Minibinder replacements against RNA 2',3'-cyclic phosphodiesterase

The target is an RNA 2',3'-cyclic phosphodiesterase from Methylococcaceae. The site spans several strands and their adjoining loops, mixing aromatic side chains with histidines and many arginines.

Target sequence: MPDTSRLFFALWPDDETRQALARLSQSITAKGFKWVQPHNLHVTLVFLGAVNTDTELLIKQSVADITAQPFSLTFDSLSYWNRPRILCLTSRQPVPNPAAMLVSALEATVADCGLHTDTRPYIPHITLARHARYLPDVKIEPIVWRAEAFCLVESCSEPDGVCYKVRQQWPFIKPTVNPDQ

The starting design is a helical minibinder of 66 residues: DEEEEILDEILHDLYGDEWVKMVSRFSGMDVEQINALSDEEWRALMRRFRRAQFGPNADEKLLALQ

Computed backbone of the complex, before any changes:
């Protein structure tokens, strides 16, 4: 069997954020949509594709040197992407500089490990549903996502759909605390 | 048309929303550009994508997964 895994870097929600997203999804009435399970909710940072074991180890070793600051993403818009048929949360706010820098650093590191990367501007989103057919007419409260780590995640194809498994997590650098100031 | 919608759904079932990022990388288009495609442009893109990913018999292979 091939010893490759389908991998991507992502932000993974804490329990509070996951529950807020799940409650939003449950509040939306939309016939025929296939809702993302709460344990699969995430924000993709960098897609890697099929990665063999040796390359995965090199990537893990190389991204450990990335220093990133915590940031917040504000998901304030419900969007329907008609061609891929997904319902997702997006942001009207510009991508915070720390998030853009993290994605750029991840892309550069992955390219140095021999993988193809995407050079287009990063646009974060949270997929809520697949097989979407329209934009539901609902008003949403903004959901603030505080990012304090990034993850390497495996996408596994199973008989009842995709399953995501976090392979490893790297915490961000905490801000320096100066007790006198 | 119906067959192509089924093929897109099979890709969703296989890859989750990551298949969209695969198409984006393959085409060089961001999501805004993808959503602006006409039906014919979308169908043409997806035929090229499926052939690139699965070979000349892609659609037959994918439909057999049902």
């Amino acid at each position: 069997m091939p010893d490759t895994s389908r991998l991507f870097f992502a932000l993974w929600p804490d329990d509070e954020t996951r529950q807020a997203l799940a409650r939003l999804s449950q509040s939306i009435t939309a016939k025929g949509f296939k809702w993302v399970q709460p344990h699969n909710l995430h924000v993709t940072l960098v897609f890697l594709g099929a990665v063999n074991t040796d390359t995965e180890l090199l990537i893990k070793q190389s991204v450990a040197d990335i220093t990133a600051q915590p940031f917040s993403l504000t998901f304030d818009s419900l969007s329907y992407w008609n061609r891929p048929r997904i319902l997702c949360l997006t942001s009207r706010q510009p991508v915070p500089n720390p998030a853009a820098m993290l994605v750029s650093a991840l892309e550069a590191t992955v390219a140095d490990c021999g993988l193809h990367t995407d050079t287009r501007p990063y646009i974060p989103h949270i997929t809520l549903a697949r097989h979407a057919r329209y934009l539901p007419d609902v008003k949403i409260e903004p959901i603030v996502w505080r990012a304090e780590a990034f993850c390497l995640v495996e996408s596994c194809s199973e008989p009842d759909g995709v399953c995501y498994k976090v392979r490893q997590q790297w915490p961000f650098i905490k801000p320096t605390v100066n007790p006198d100031q | 048309d119906e067959e192509e919608e089924i093929l897109d759904e099979i890709l969703h079932d296989l890859y989750g929303d990551e298949w969209v990022k695969m198409v984006s990388r393959f085409s060089g288009m961001d999501v805004e550009q993808i959503n602006a495609l006409s039906d014919e442009e979308w169908r043409a893109l997806m035929r090229r994508f499926r052939r690139a990913q699965f070979g000349p018999n892609a659609d037959e292979k994918l439909l057999a997964l049902q």

Nothing here is measured in a lab: the structures are predicted, and each effect is judged from a model's assessment of the interface. All replacements are in the binder, and each mutant is made from and compared with the working design, the best so far.

The first mutant is W19S, in helix 2, where the binder's Trp19 rests against target Pro84. Predicted affinity is lower, and the model cannot place the binder with confidence. Aromatic rings stack well on proline, so serine may remove useful packing, though there is no reliable structure to confirm it.

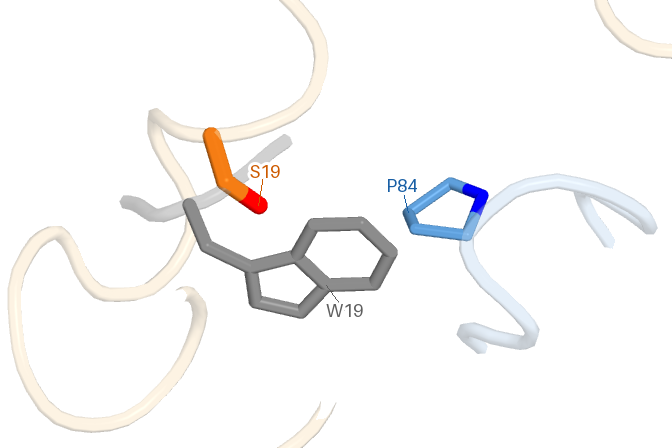
W19S beside target Pro84, with the old side chain gray, the new one orange and the target's residues blue. The close-ups each come from a single predicted structure, whose polar contacts are dashed; the text counts only contacts that most of the models share.

L37W changes a loop residue whose backbone hydrogen-bonds to target Arg83. The replacement is expected to hurt. No dependable binding arrangement emerges, so it is only a guess that the bulky indole disturbs the loop.

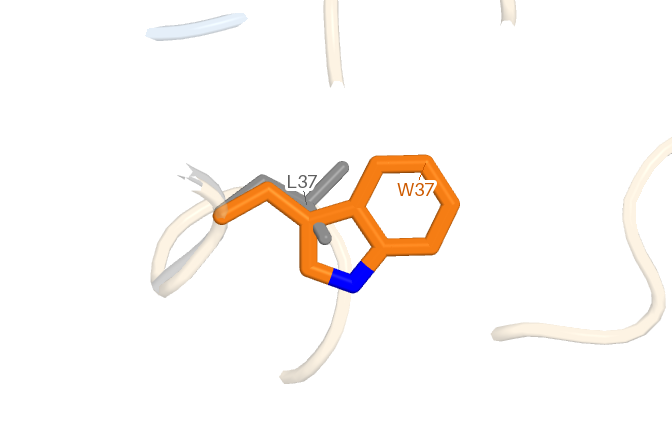
L37W, with no target residue near enough to draw.

In helix 3, I34L replaces an isoleucine that lies against target Arg83. Predicted affinity is about the same, and the starting design stays. Leucine only grazes Arg83, and binder Ser24 loses its backbone hydrogen bond to target Arg120. Neither contact seems decisive here.

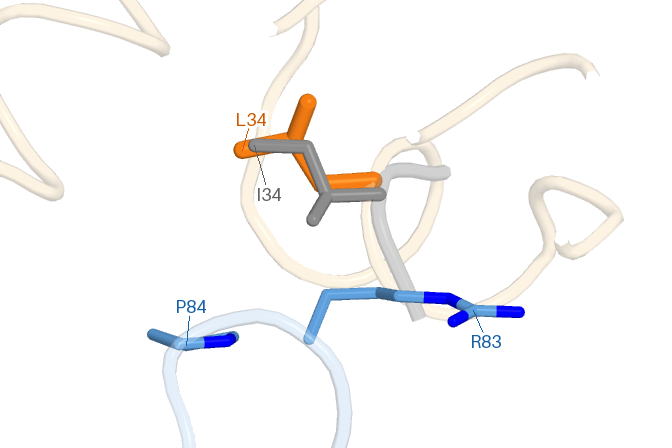
I34L near target Arg83 and Pro84.

H12Q/K21Y/I34F changes three helices at once. Binder His12 touches target Arg130, Lys21 touches target Thr44, and Ile34 touches target Arg83. Predicted affinity is much higher, and this mutant becomes the working design.

Gln12 contacts target Arg130 and His131 and hydrogen-bonds to the target backbone at Pro84, Arg85 and His131. Tyr21 lies against target Thr44, Phe47 and His125, while Phe34 keeps the contact with target Arg83. Elsewhere, binder Glu5 gains a salt bridge to target Arg133 and binder Asp13 loses one to target Arg130. The glutamine amide plausibly secures exposed backbone, and tyrosine adds aromatic packing while removing a positive charge from a basic site. Because the replacements arrive together, none can be given the credit alone.

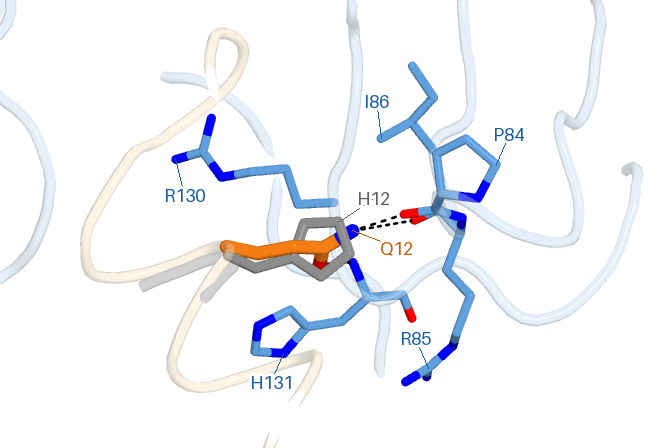
H12Q among target Pro84, Arg85, Ile86, Arg130 and His131.

W19F returns to the tryptophan that sits on target Pro84. This replacement is expected to help, and it is carried forward. Phe19 keeps the proline contact, binder Trp42 now reaches the same proline, and binder Asp13 regains its salt bridge to target Arg130 as binder Asp17 gives one up. Binder Phe34 loosens from target Arg83. The smaller ring may let its neighbours settle while keeping the flat face that serine lacks.

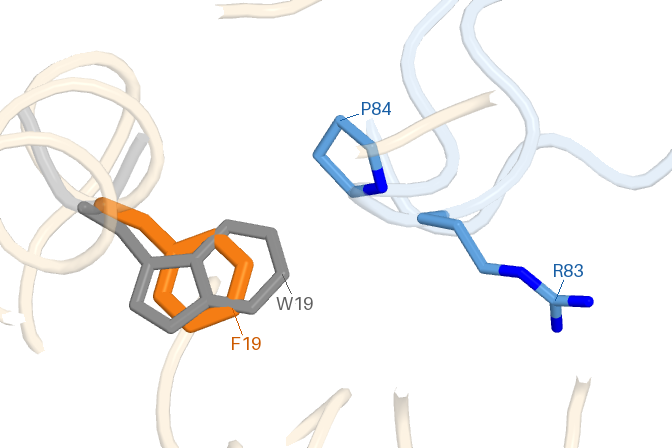
W19F beside target Arg83 and Pro84.

Next is F19M/R25Y/F34Y. Phe19 rests on target Pro84, and Phe34 just brushes target Arg83. Arg25 lies on target Phe47 and hydrogen-bonds to the backbone of that residue and of target Leu48. The mutant has lower predicted affinity and is set aside. Met19 still meets the proline and Tyr34 contacts target Arg83 and Pro84, but Tyr25 lies against target His116 and Asp118 instead of bonding to the strand. Losing those backbone bonds is a plausible cost, as is losing the ring at binder position 19, and the effects cannot be separated.

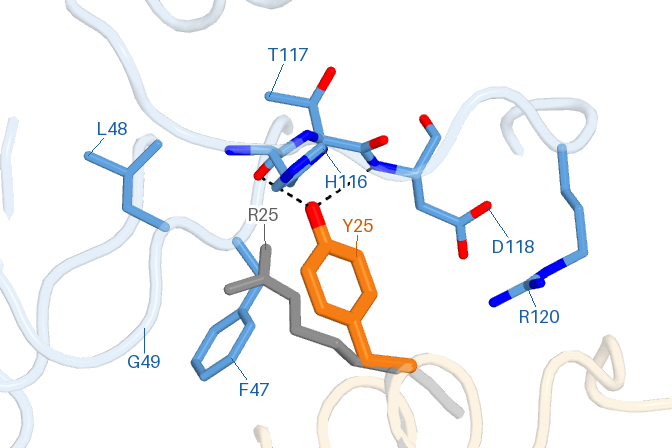
R25Y with target Phe47, Leu48, His116, Asp118 and Arg120.

N57D alters a loop asparagine with no lasting target contact. Predicted affinity is essentially unchanged. The aspartate finds no partner either, so the added negative charge seems to offer nothing from this position.

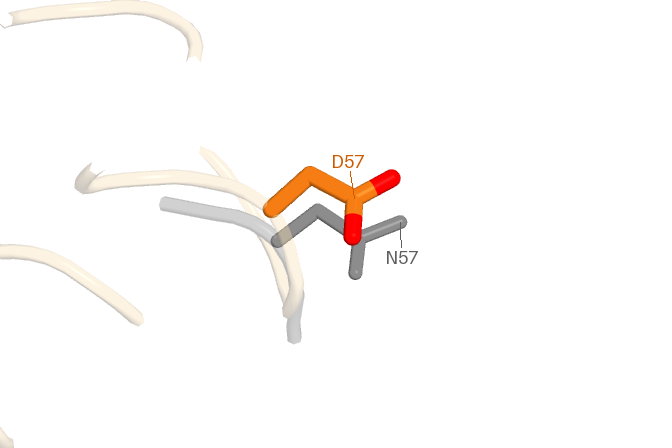
N57D, with no target residue within drawing range.

In L14D/D17A/D30L, the original Leu14 touches target Ser157 and bonds to it through the backbone. Asp17 sits against target His42 and Thr127, with a backbone hydrogen bond to target Tyr164, and Asp30 touches target Arg120. The combination is expected to hurt. Asp14 hydrogen-bonds to target Arg6 and Ser157 and Leu30 stays on target Arg120, but Ala17 no longer reaches the histidine. Binder Glu18 also trades its bond to target Ser155 for bonds to target His42 and Thr44. The new bonds may not repay the lost packing, though no single replacement can be blamed.

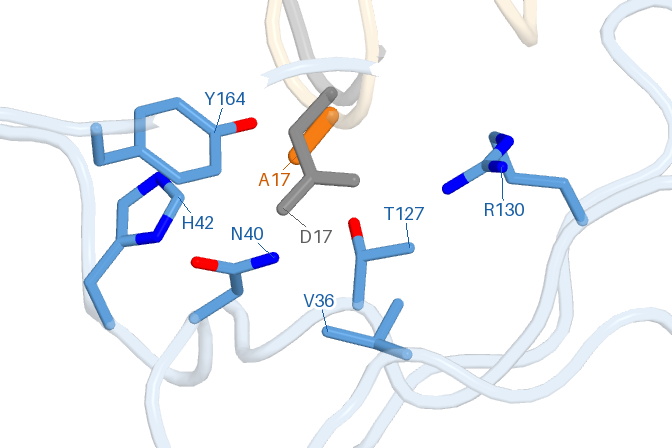
D17A among target Val36, His42, Thr127, Arg130 and Tyr164.

A44E changes a helix 4 alanine that has no stable contact with the target. There is little change in predicted affinity. Glutamate also stays unengaged, which probably explains the tolerance.

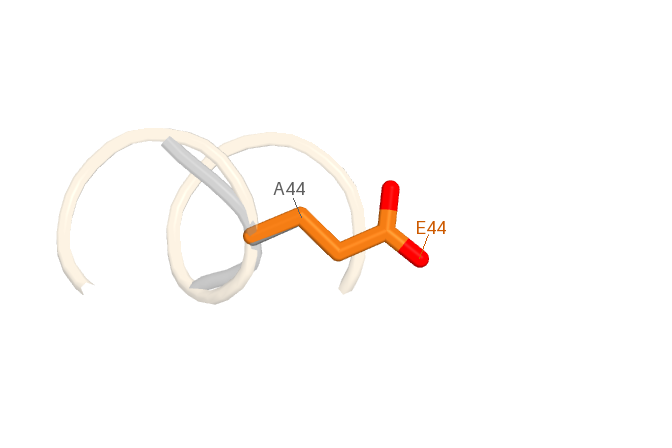
A44E, with no target residue close enough to show.

E9R reverses a charge in helix 1, where Glu9 forms salt bridges with target Arg85 and Arg133 and touches target His131. Predicted affinity holds about level, and the working design stays. Arg9 keeps the histidine contact but sits near the positive charge of target Arg133. Binder Asp17 takes over the salt bridge to target Arg130 from Asp13, and binder Phe34 and Asn35 gain packing on target Arg83 and Asn82. These adjustments may compensate, or the exposed bridges may simply be worth little.

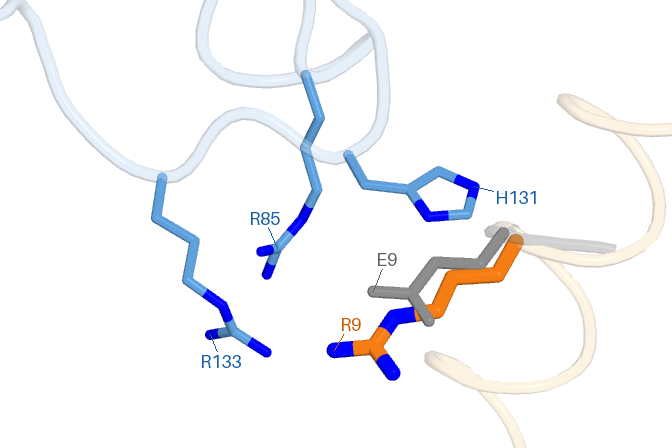
E9R near target Arg85, His131 and Arg133.

G28V puts a side chain on the loop glycine whose backbone hydrogen-bonds to target Arg120. Predicted affinity is much lower. Valine touches the arginine without making that bond, and the binder shifts, breaking the salt bridges from its Glu5 to target Arg133 and from its Glu9 to target Arg85. Glycine allows backbone angles that a branched residue resists, so the loop probably needs it to hold its shape.

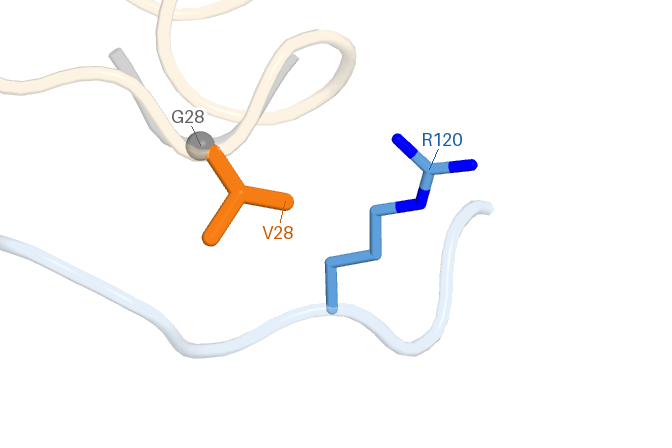
G28V beside target Arg120, with the old binder laid onto the new pose.

E9F/D13N/L14S falls entirely in helix 1. Glu9 pairs with target Arg85 and Arg133, Asp13 pairs with target Lys34 and Arg130 and hydrogen-bonds to target His131, and Leu14 lies on target Ser157. Together the replacements are expected to hurt badly. The binder moves, leaving Phe9 without a steady partner, Asn13 grazing target Ser157, and the Ser14 backbone bonded to target Arg6. Binder Gln12 also lets go of target His131. Removing two acids and a leucine at once may leave too little to position the helix.

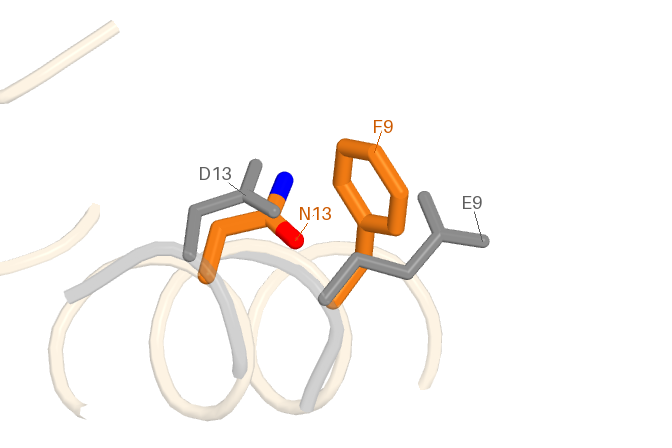
D13N and E9F, with the old binder overlaid on the new pose and no target residue near enough to draw.

E5D/D13S/D39E changes three acids that form salt bridges: Glu5 with target Arg133, Asp13 with target Lys34 and Arg130, and Asp39 with target Arg83. Predicted affinity hardly moves, and the mutant is not kept. All those bridges disappear, but Ser13 makes a backbone-to-backbone hydrogen bond with target Val162, and binder Asp17 picks up target Arg130. The original bridges appear dispensable, at least when other contacts step in.

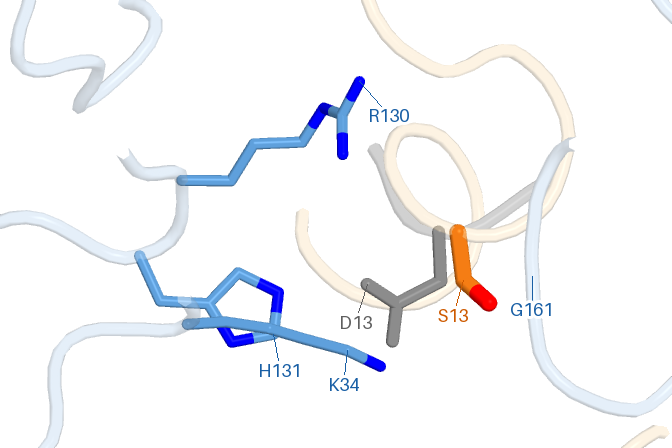
D13S with target Lys34, Arg130, His131 and Gly161.

D13E/Y15E/W42Q again changes the aspartate paired with target Lys34 and Arg130, along with Tyr15, which leans on target Arg6, and Trp42, which covers target Arg83 and Pro84. The result is far lower predicted affinity, with no trustworthy placement of the binder. Exchanging two aromatic residues for polar ones is a likely cause, but there are no contacts to inspect and none of the three is tested alone.

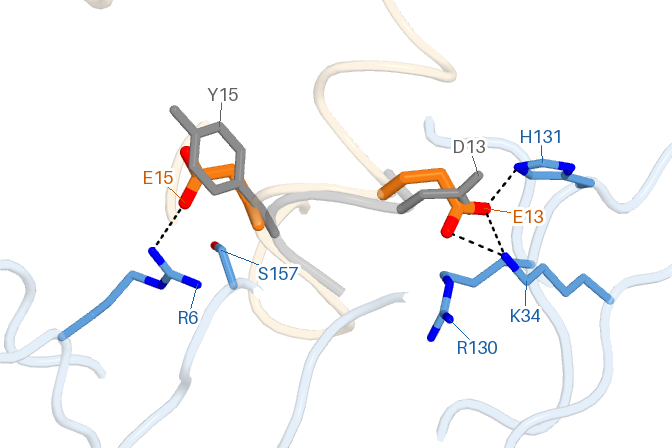
D13E and Y15E with target Arg6, Lys34, Arg130, His131 and Ser157.

D30N neutralizes a loop aspartate lying against target Arg120. It is expected neither to help nor to hurt. Asparagine makes the same contact, suggesting that charge matters little at this position.

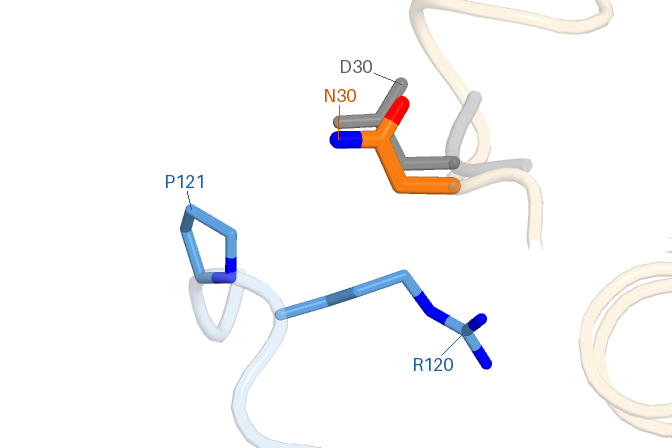
D30N beside target Arg120 and Pro121.

F19T replaces the ring on target Pro84 with a small, branched, polar side chain. Predicted affinity comes out lower. Thr19 makes no consistent target contact, and binder Asp13 loses its bridge to target Arg130. As with serine, the side chain is probably too small to cover the proline.

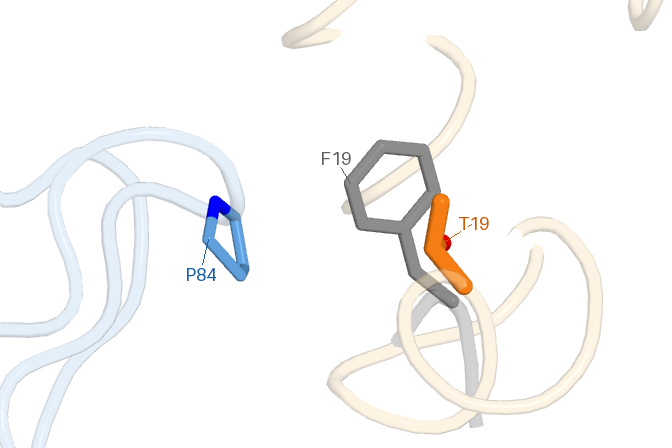
F19T near target Pro84.

D17I changes the helix 2 aspartate that touches target His42 and Thr127 and bonds through its backbone to target Tyr164. The replacement is expected to hurt. Isoleucine keeps these contacts and adds packing on target Val36 and Tyr164, while binder Gln12 loses its hydrogen bond to the backbone of target His131. The local contacts do not explain the drop, though a small acid may suit this partly polar, basic spot better than a hydrocarbon.

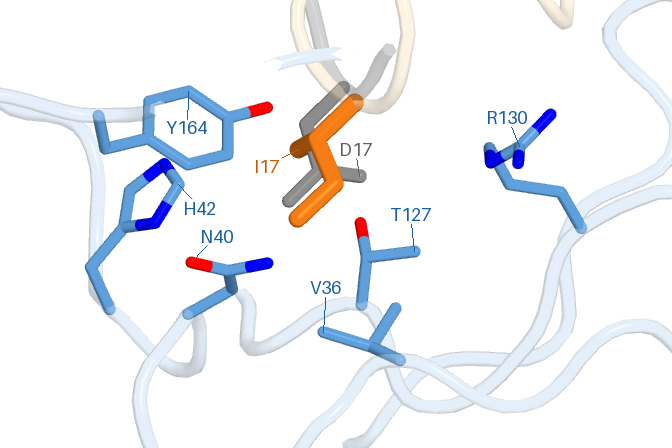
D17I among target Val36, His42, Thr127, Arg130 and Tyr164.

The best design overall carries H12Q/W19F/K21Y/I34F. Its interface is modelled with confidence, and its predicted affinity is much higher than that of the starting design.

Final sequence: DEEEEILDEILQDLYGDEFVYMVSRFSGMDVEQFNALSDEEWRALMRRFRRAQFGPNADEKLLALQ

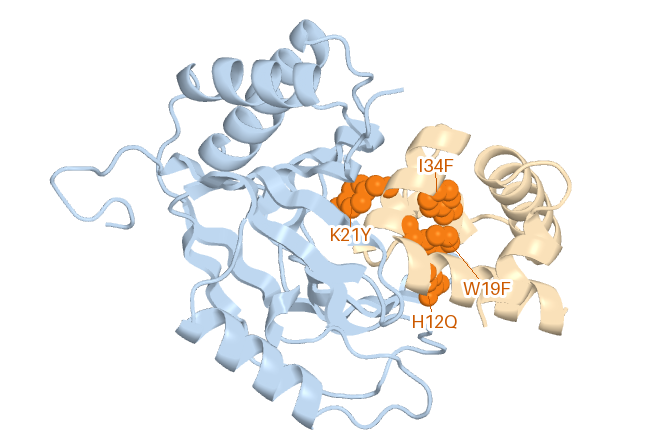
The final complex, with the target pale blue, the binder pale orange and the side chains that differ from the start as orange spheres.

The predictions favor a binder that lays helix 2 across the target's strands. In the final model, binder Glu18, Tyr21, Met22 and Arg25 gather around target Phe47, while binder Gln12 and Arg25 hydrogen-bond to target backbone. The clearest side-chain preference is an aromatic ring at binder position 19 against target Pro84, with phenylalanine ahead of tryptophan. Glutamine at 12, tyrosine at 21 and phenylalanine at 34 are favored as a set. The predictions also favor keeping the binder's Gly28, Asp17 and Leu37 and, on the weaker evidence of combined replacements, Leu14, Tyr15, Arg25 and Trp42.

Acidic residues complement the target's basic loops, but several salt bridges can be traded away at little predicted cost, and extra acids away from the interface bring no predicted gain. The binder changes to avoid are small polar residues at 19, isoleucine at 17, valine at 28, tryptophan at 37, and stripping helix 1 of both charged and packing contacts at once.